User: The target is a DUF695 domain-containing protein from Paenibacillaceae.

Target sequence: MSDQWKVYLSKSKTLIRVDVGIIEDVPINDAVTLLEVNIKSRSFFSKKLDNELVGKVEDEIDSHLTDLDFVVGAITYADSKSFYYYTKQKDLLFNMLNKVLSKYKKLKCVISIGDDPNWQFYLENLYPDDLKSN

Starting nanobody, numbered sequentially along the chain: QVQLVESGGGLVQAGGSLRLSCTASGYTSAITTMAWYRQAPGKERELVAAISKGGSIKYADSVKGRFTISRDNTKNTVSLQMDSLKPEDTAVYYCNAIIETEDGSLELYFWGQGTQVTVSS

The predicted pose of the binder on its target:
Amino acid sequence: MSDQWKVYLSKSKTLIRVDVGIIEDVPINDAVTLLEVNIKSRSFFSKKLDNELVGKVEDEIDSHLTDLDFVVGAITYADSKSFYYYTKQKDLLFNMLNKVLSKYKKLKCVISIGDDPNWQFYLENLYPDDLKSN
Amino acid sequence: QVQLVESGGGLVQAGGSLRLSCTASGYTSAITTMAWYRQAPGKERELVAAISKGGSIKYADSVKGRFTISRDNTKNTVSLQMDSLKPEDTAVYYCNAIIETEDGSLELYFWGQGTQVTVSS
């Protein structure tokens, strides 16, 4: 939807990538379901995340998204990465994520799903504090 | 899919009690764990209490002895009895249900919309 993206370090020193323009294009209470995909290495002996493999996962997810699904950002942690989506079609998006992620057996994946009609997570956890001017 | 509906939040004075309830519907037979999380403004979401299918219970240190989690398997309901409430317990409380795949490579977390708990001094 938007092409206004920012990359910055949070106060907790995580790397955040966020679409700061998307809120202008999508009314709050229109896409009311938040999904998170958290990805980490499944290796017992190495916590190092394979960034090329995670990139393949992100690309495959993106190839299945429709105009009812909104990519809002990502957070990179020391040993995992999370991708965040809001959607108008929660059952379809959830089922697609489940199907895609179940193929990547070398990864440990968590899909989180819940309603966030006011986009509180986006505004409080992804959107940069220094851009919250009136 | 699993849908979760919370109830029981509200405003209460310090030292008071509240009981939260959460009912799961949909694909509930696969749920391995139900839990309560909370999030105060400006803070990260934290686990409050969890109860597994097998009956194992875990509490956050900050609520041990004051909060009691319980589960009604016939109604797919989890409850959180909150006693001796403190202003620091003020937060939105979220019900959570977890489904794990057999090989453990994928976990599915389902969240309720949340219910506000406000404890005045």
């Amino acid at each position: 939807m938007s092409d206004q993206w920012k990359v910055y370090l949070s106060k907790s020193k995580t790397l955040i990538r966020v679409d700061v323009g998307i809120i202008e294009d999508v009314p709050i209470n229109d896409a009311v379901t938040l999904l998170e995909v958290n990805i980490k290495s499944r290796s017992f002996f190495s916590k190092k995340l394979d960034n090329e493999l995670v990139g393949k996962v992100e690309d495959e997810i993106d190839s299945h998204l429709t105009d009812l699904d909104f990519v809002v950002g990502a957070i990179t942690y020391a040993d995992s990465k999370s991708f965040y989506y809001y959607t108008k079609q929660k059952d379809l998006l959830f089922n697609m994520l489940n199907k895609v992620l179940s193929k990547y057996k070398k990864l440990k994946c968590v899909i989180s799903i819940g309603d966030d009609p006011n986009w509180q997570f986006y505004l409080e956890n992804l959107y940069p504090d220094d851009l919250k001017s009136n | 899919q699993v849908q979760l509906v919370e109830s029981g939040g509200g405003l209460v004075q310090a030292g008071g009690s509240l009981r939260l309830s959460c009912t799961a519907s949909g694909y509930t037979s696969a749920i391995t764990t139900m839990a309560w999380y909370r999030q105060a403004p400006g803070k990260e979401r934290e686990l409050v209490a969890a109860i597994s299918k097998g009956g194992s219970i875990k509490y956050a240190d900050s609520v041990k002895g004051r909060f009691t989690i319980s589960r009604d398997n016939t109604k797919n309901t989890v409850s959180l009895q909150m006693d001796s409430l403190k202003p620091e317990d003020t937060a939105v409380y979220y019900c959570n249900a977890i489904i794990e795949t057999e090989d453990g490579s994928l976990e599915l977390y389902f969240w309720g919309q949340g219910t506000q708990v406000t404890v005045s001094s």

The structures and binding effects discussed here are all computed, and only experiments could confirm them.

What happens with L to K at position 106, Y to F at 109 and F to I at 110, all in the binder's CDR3?

Model: The modelled interaction gets much weaker, with no reliable pose. In the starting design, binder L106 nestles against target N98, L101, S102, C109 and I111, while binder Y109 touches target V110 and S112, and binder F110 meets target F94 and I113. Lysine's charge probably suits the largely nonpolar site at 106 poorly, but the substitutions cannot be separated.

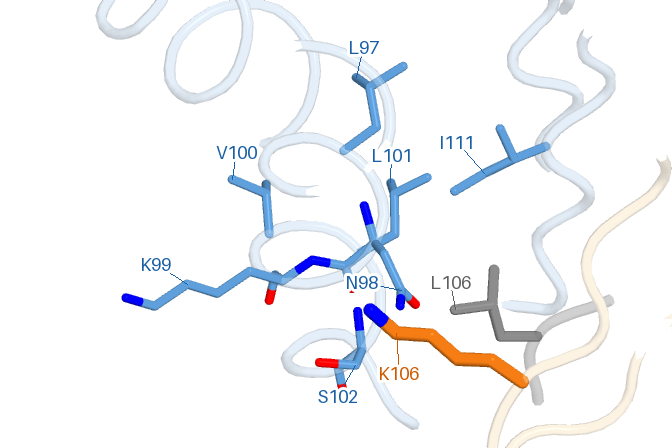
L to K at position 106, overlaid on the earlier pose near target N98, L101, S102 and I111, with the old side chain gray, the new one orange and target residues blue. Throughout, dashed lines are the polar contacts of just the one model drawn; the description keeps to bonds found in a majority of the models.

User: What about L to I at position 108 with F to I at 110?

Model: Predicted binding is essentially unchanged, so the starting design remains the running best. Binder I108 touches target F94 and I111 just as leucine does. Binder I110 keeps target I113 but loses F94. This nonpolar patch seems to tolerate some reshaping of the hydrophobic side chains covering it.

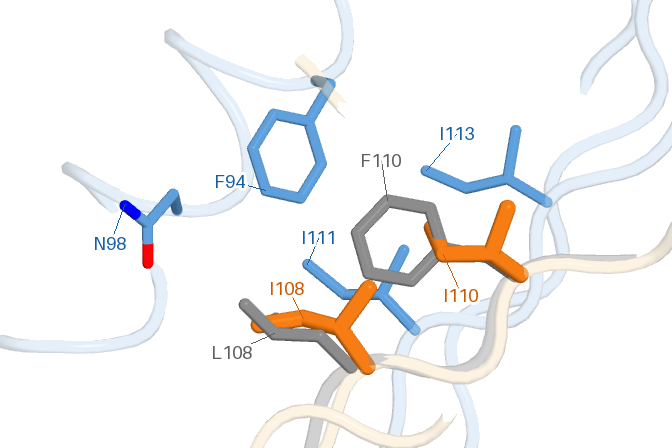
L to I at position 108 and F to I at 110, with target F94, N98, I111 and I113.

User: And S to T at position 105 with F to Y at 110?

Model: This candidate is predicted to impair binding, and its placement is uncertain. Binder S105 originally lies against target R42 and forms a backbone hydrogen bond with target C109. Threonine adds a branch there, while tyrosine brings a hydroxyl toward the nonpolar patch. Either could be responsible.

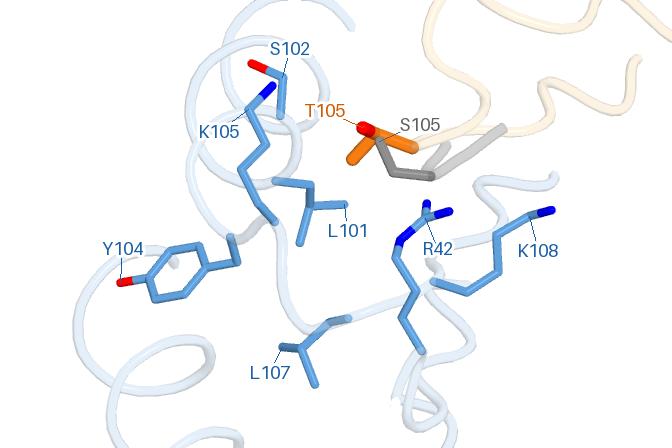
S to T at position 105, with target R42, K105, L107 and K108.

User: How does D to F at position 103 fare with S to T at 105?

Model: The modelled interaction gets weaker, again without a dependable pose. In the running best, binder D103 has a backbone hydrogen bond to target R42 and a salt bridge with target K105. Phenylalanine cannot form that bridge, although threonine, shared with the previous candidate, may also contribute.

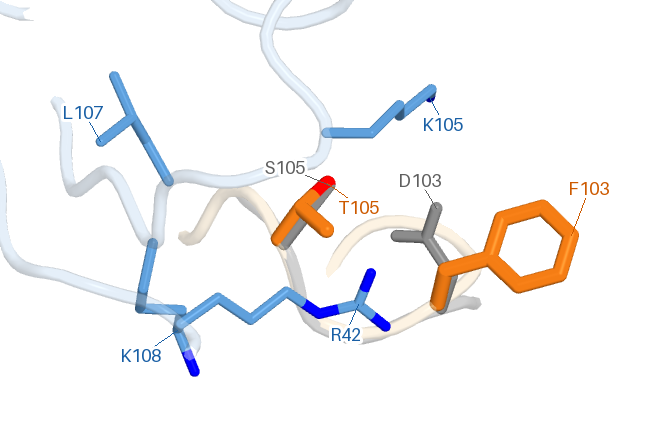
S to T at position 105 and D to F at 103, with target R42, K105 and K108.

User: Suppose S to T at position 105 comes with L to Y at 106 and L to I at 108.

Model: That is predicted to impair binding severely, leaving no trustworthy pose. Isoleucine at 108 is tolerated in an earlier pairing, so suspicion falls on the other two. Tyrosine may be too bulky and polar for the space binder L106 fills beside target L101 and I111.

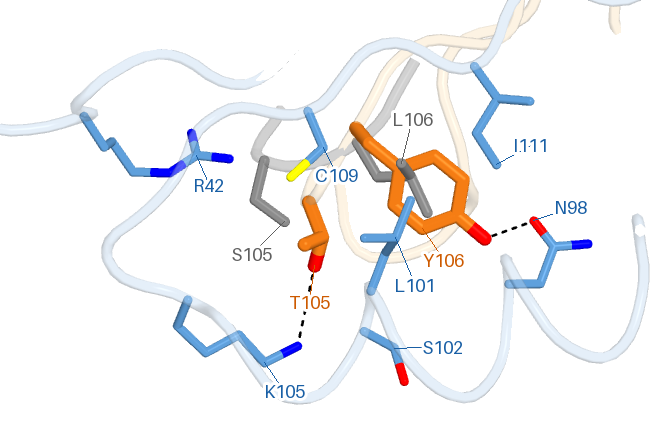
L to Y at position 106 and S to T at 105, with target R42, L101, C109 and I111.

User: What does Y to K at position 109 do alone?

Model: It is predicted to improve binding, and this becomes the running best. Like tyrosine, binder K109 lies against target V110 and S112 and keeps the backbone hydrogen bonds with target I111 and I113, so the ring appears dispensable. Elsewhere, binder E100 gains a salt bridge with target K108, while binder E107 stops packing against that lysine. The benefit may come from this rearrangement.

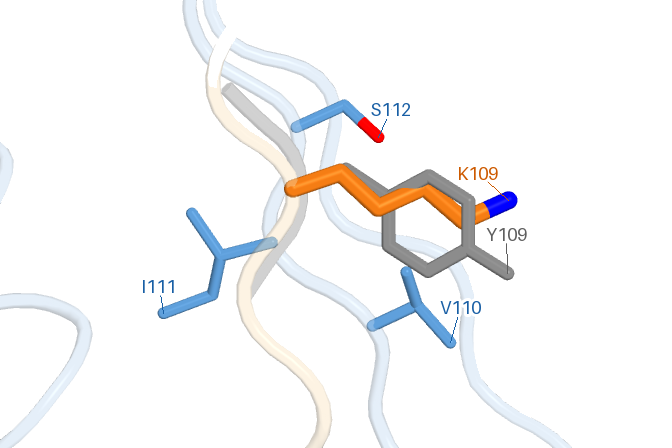
Y to K at position 109, with target V110, I111 and S112.

User: On that background, what about S to M at position 105 and F to Y at 110?

Model: The modelled interaction gets far weaker. Binder M105 keeps the contacts with target R42 and C109 and also reaches target K105, but binder D103 loses its bonds to R42 and K105. Binder Y110 holds target I113 without F94. The longer methionine may be displacing the neighbouring aspartate.

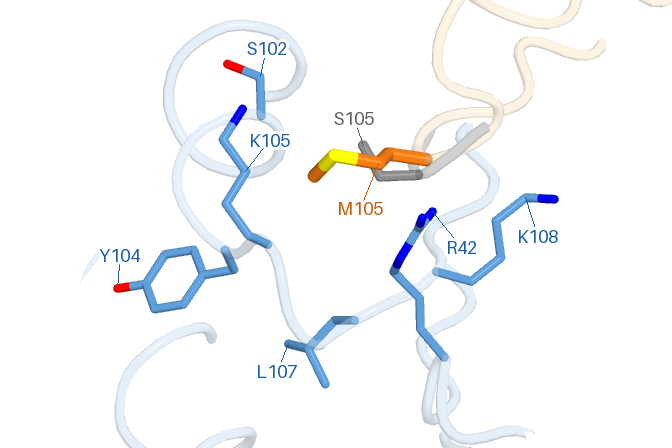
S to M at position 105, with target R42, K105, L107 and K108.

User: And S to M at position 105 with F to I at 110?

Model: Here too, predicted binding falls sharply. Binder M105 touches target K105 and makes a backbone hydrogen bond to target R42, but loses the pairing with target C109. Binder L108 gains target I113, while binder Q1 and I110 both lose target F94. Binder D103 again loses both bonds, which points toward the shared methionine without isolating it.

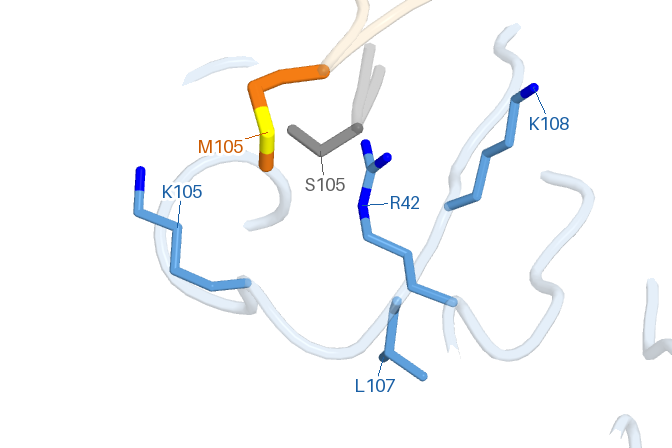
S to M at position 105, with target R42, K105, L107 and K108.

User: What about just S to D at position 105?

Model: It is predicted to impair binding greatly. Binder D105 keeps serine's contacts and adds a salt bridge with target K105. Binder Q39 and E44 gain hydrogen bonds to target N125 and S12, respectively, while the links from binder E100 to target K108 and binder D103 to target R42 disappear. These exchanges do not readily explain so large a drop. The loop may need something as small as serine here.

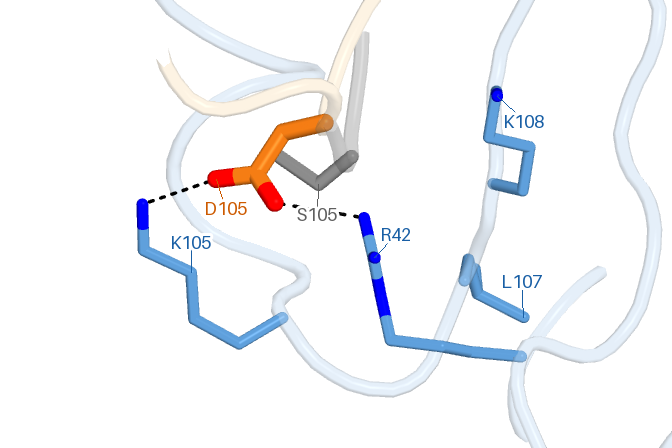
S to D at position 105, with target R42, K105, L107 and K108.

User: How about E to Y at position 100, G to N at 104 and F to Y at 110?

Model: The modelled interaction gets weaker. Binder Y100 and N104 make no lasting contact, giving up a salt bridge and a backbone hydrogen bond to target K108, and binder Y110 loses target F94. Binder D103 loses its bonds and binder S105 leaves target R42, although binder Q39 gains target N125. The loop's hold on the basic patch appears to loosen.

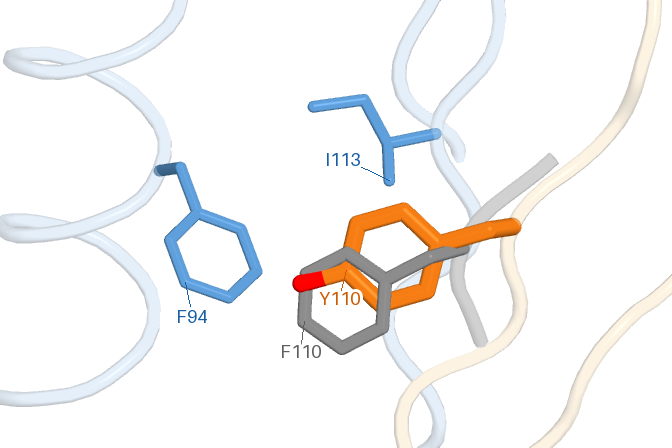
F to Y at position 110, with target F94 and I113.

User: What follows from D to L at position 103, K to N at 109 and F to Y at 110?

Model: A large loss in predicted binding. Binder L103 keeps the backbone bond to target R42 but cannot form the salt bridge with target K105. Binder N109 retains its backbone pairing and target S112, yet loses target V110. Binder Y110 keeps both target F94 and I113. The missing charge and the lost V110 contact are both plausible causes.

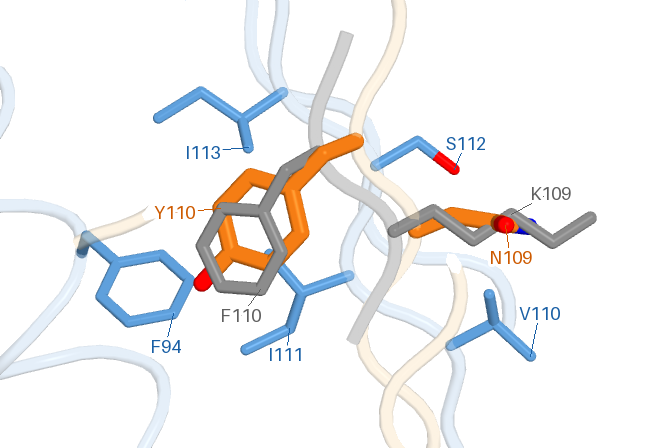
K to N at position 109 and F to Y at 110, with target F94, V110, S112 and I113.

User: What about G to V at position 104 with L to Y at 108?

Model: The modelled interaction gets stronger, and both substitutions enter the running best. Binder V104 preserves the backbone bond to target K108. Binder Y108 still covers target F94 and I111, and now packs against and hydrogen-bonds to target N98, which binder L106 releases. Binder Q39 and E44 bond to target N125 and S12, while binder E100 loses target K108 and binder D103 loses target R42. Tyrosine plausibly suits a nonpolar patch with a polar rim, though valine may share the credit.

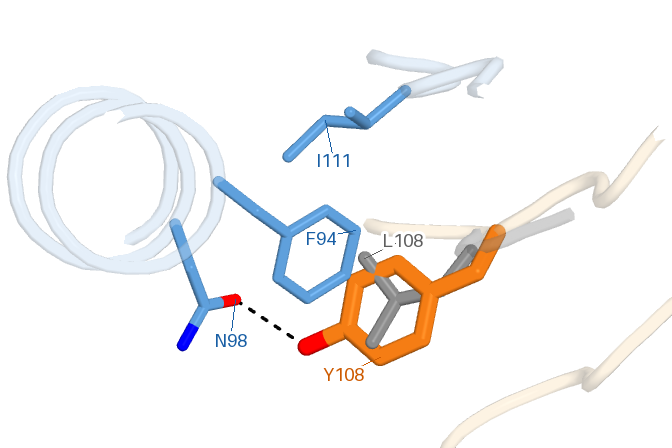
L to Y at position 108, with target F94, N98 and I111.

User: What does T to I at position 33, in CDR1, do?

Model: It is predicted to impair binding. Neither side chain touches the target consistently, so contacts offer no explanation. An indirect effect on the binder's loops is possible.

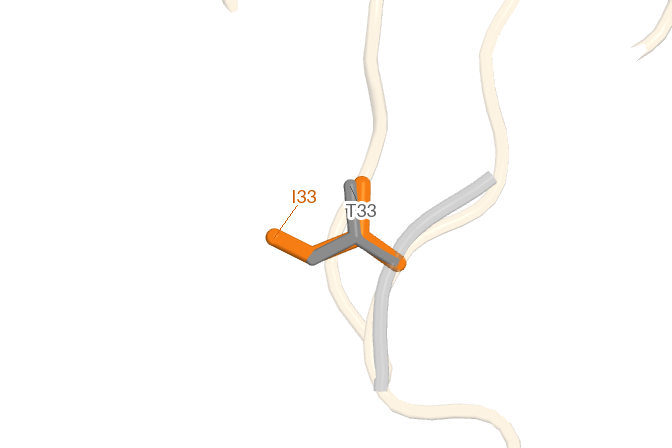
T to I at position 33, with no target residue close enough to draw.

User: And S to P at position 105 with E to R at 107?

Model: The modelled interaction becomes much weaker. Binder P105 touches target R42 but, lacking an amide hydrogen, loses the backbone bond with target C109. Binder R107 keeps target V110 and the backbone pairing with target C109 and I111, but replaces the salt bridge to target K108 with a like charge. Binder D103 and V104 also lose their bonds to target K105 and K108. Both substitutions could contribute.

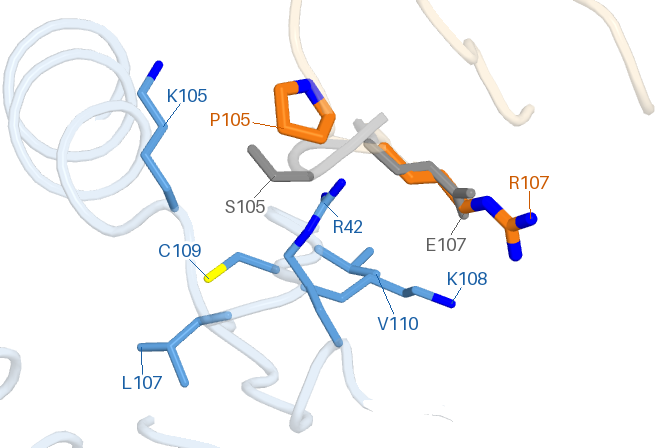
E to R at position 107 and S to P at 105, with target R42, K105, K108 and C109.

User: How do S to V at position 105, E to W at 107 and Y to G at 108 fare?

Model: Together they are predicted to impair binding heavily, and no credible pose emerges. Valine enlarges position 105, tryptophan removes the acid facing target K108, and glycine strips away the ring covering target F94, N98 and I111. Their individual effects are unknown.

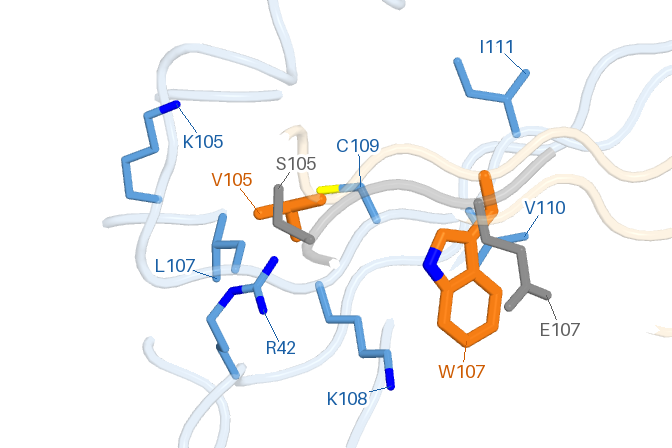
E to W at position 107 and S to V at 105, with target R42, K108, C109 and V110.

User: What about S to T at position 56, in CDR2?

Model: The modelled interaction stays about level, and the substitution is not kept. Neither residue makes a persistent target contact, consistent with a conservative change outside the interface.

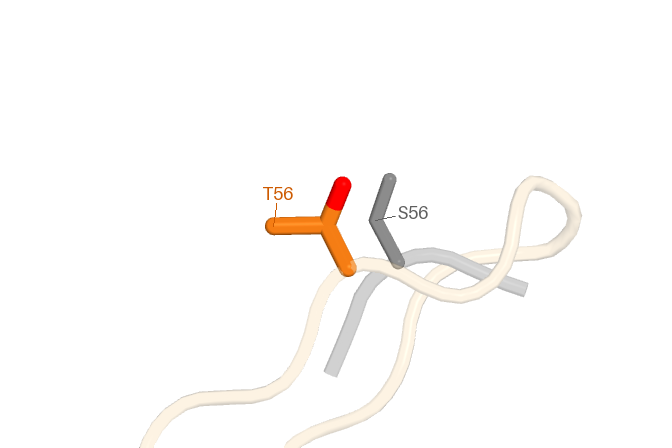
S to T at position 56, with no target residue close enough to draw.

User: And S to R at position 105, E to L at 107 and Y to N at 108?

Model: Predicted binding drops steeply, and the pose is unreliable. Arginine brings bulk and positive charge near target R42 and K105, leucine cannot form a salt bridge with target K108, and asparagine offers little cover for target F94 and I111. Any of these could matter.

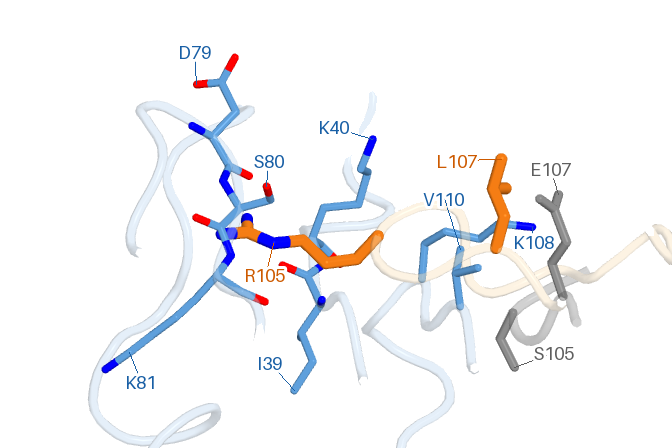
S to R at position 105 and E to L at 107, overlaid on the earlier pose, with target K40, K81, K108 and V110.

User: What happens with A to G at position 30, I to V at 98 and L to M at 106?

Model: This candidate is predicted to improve binding and becomes the running best. Binder positions 30, in CDR1, and 98, in CDR3, have no stable target contact before or after. Binder M106 keeps target L101, C109 and I111 and recovers S102, while binder F110 regains target F94. Flexible, nonpolar methionine may fit this site better, though indirect help from the other substitutions remains possible.

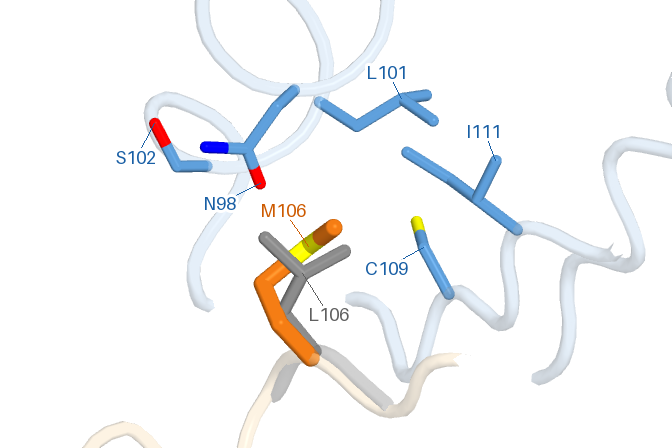
L to M at position 106, with target N98, L101, S102, C109 and I111.

User: Which design is best overall?

Model: That last candidate, with a confidently modelled interface and far stronger predicted binding than the start. It carries binder G30, V98, V104, M106, Y108 and K109.

Its sequence is: QVQLVESGGGLVQAGGSLRLSCTASGYTSGITTMAWYRQAPGKERELVAAISKGGSIKYADSVKGRFTISRDNTKNTVSLQMDSLKPEDTAVYYCNAVIETEDVSMEYKFWGQGTQVTVSS

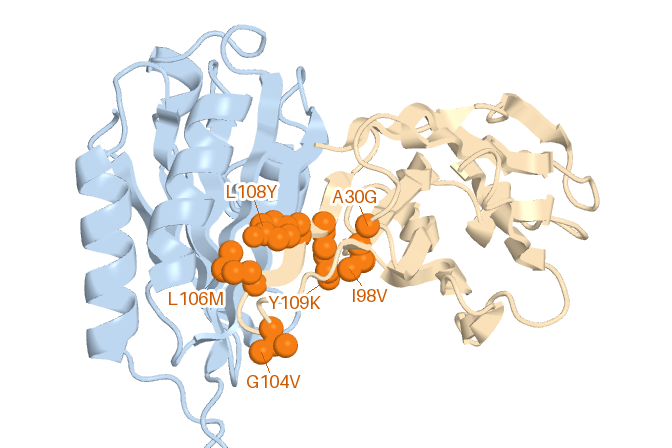
The whole final complex, with the target pale blue, the binder pale orange and side chains that differ from the start as orange spheres.

User: What does this target want from a binder?

Model: The predictions favor an extended CDR3 whose backbone, at binder positions 105, 107, 109 and 111, pairs with target strand residues C109, I111 and I113.

On one face, they favor nonpolar cover: methionine or leucine at binder 106 against target L101 and I111, tyrosine at 108 bridging target F94 and N98, and phenylalanine at 110 over target F94 and I113. On the other, lysine at binder 109 outperforms tyrosine over target V110 and S112. Acids at binder 103 and 107 complement target K105 and K108. Binder framework residues Q1, Q39, G42 and E44 add peripheral contacts.

The predictions argue most consistently against replacing binder S105, since every candidate that does so fares worse, although only aspartate is tested alone. They also disfavor isoleucine at 33. With less certainty, because these substitutions come in groups, they advise against removing the acids at 103 and 107, lysine or tyrosine at 106, glycine or asparagine at 108, and tyrosine at 110.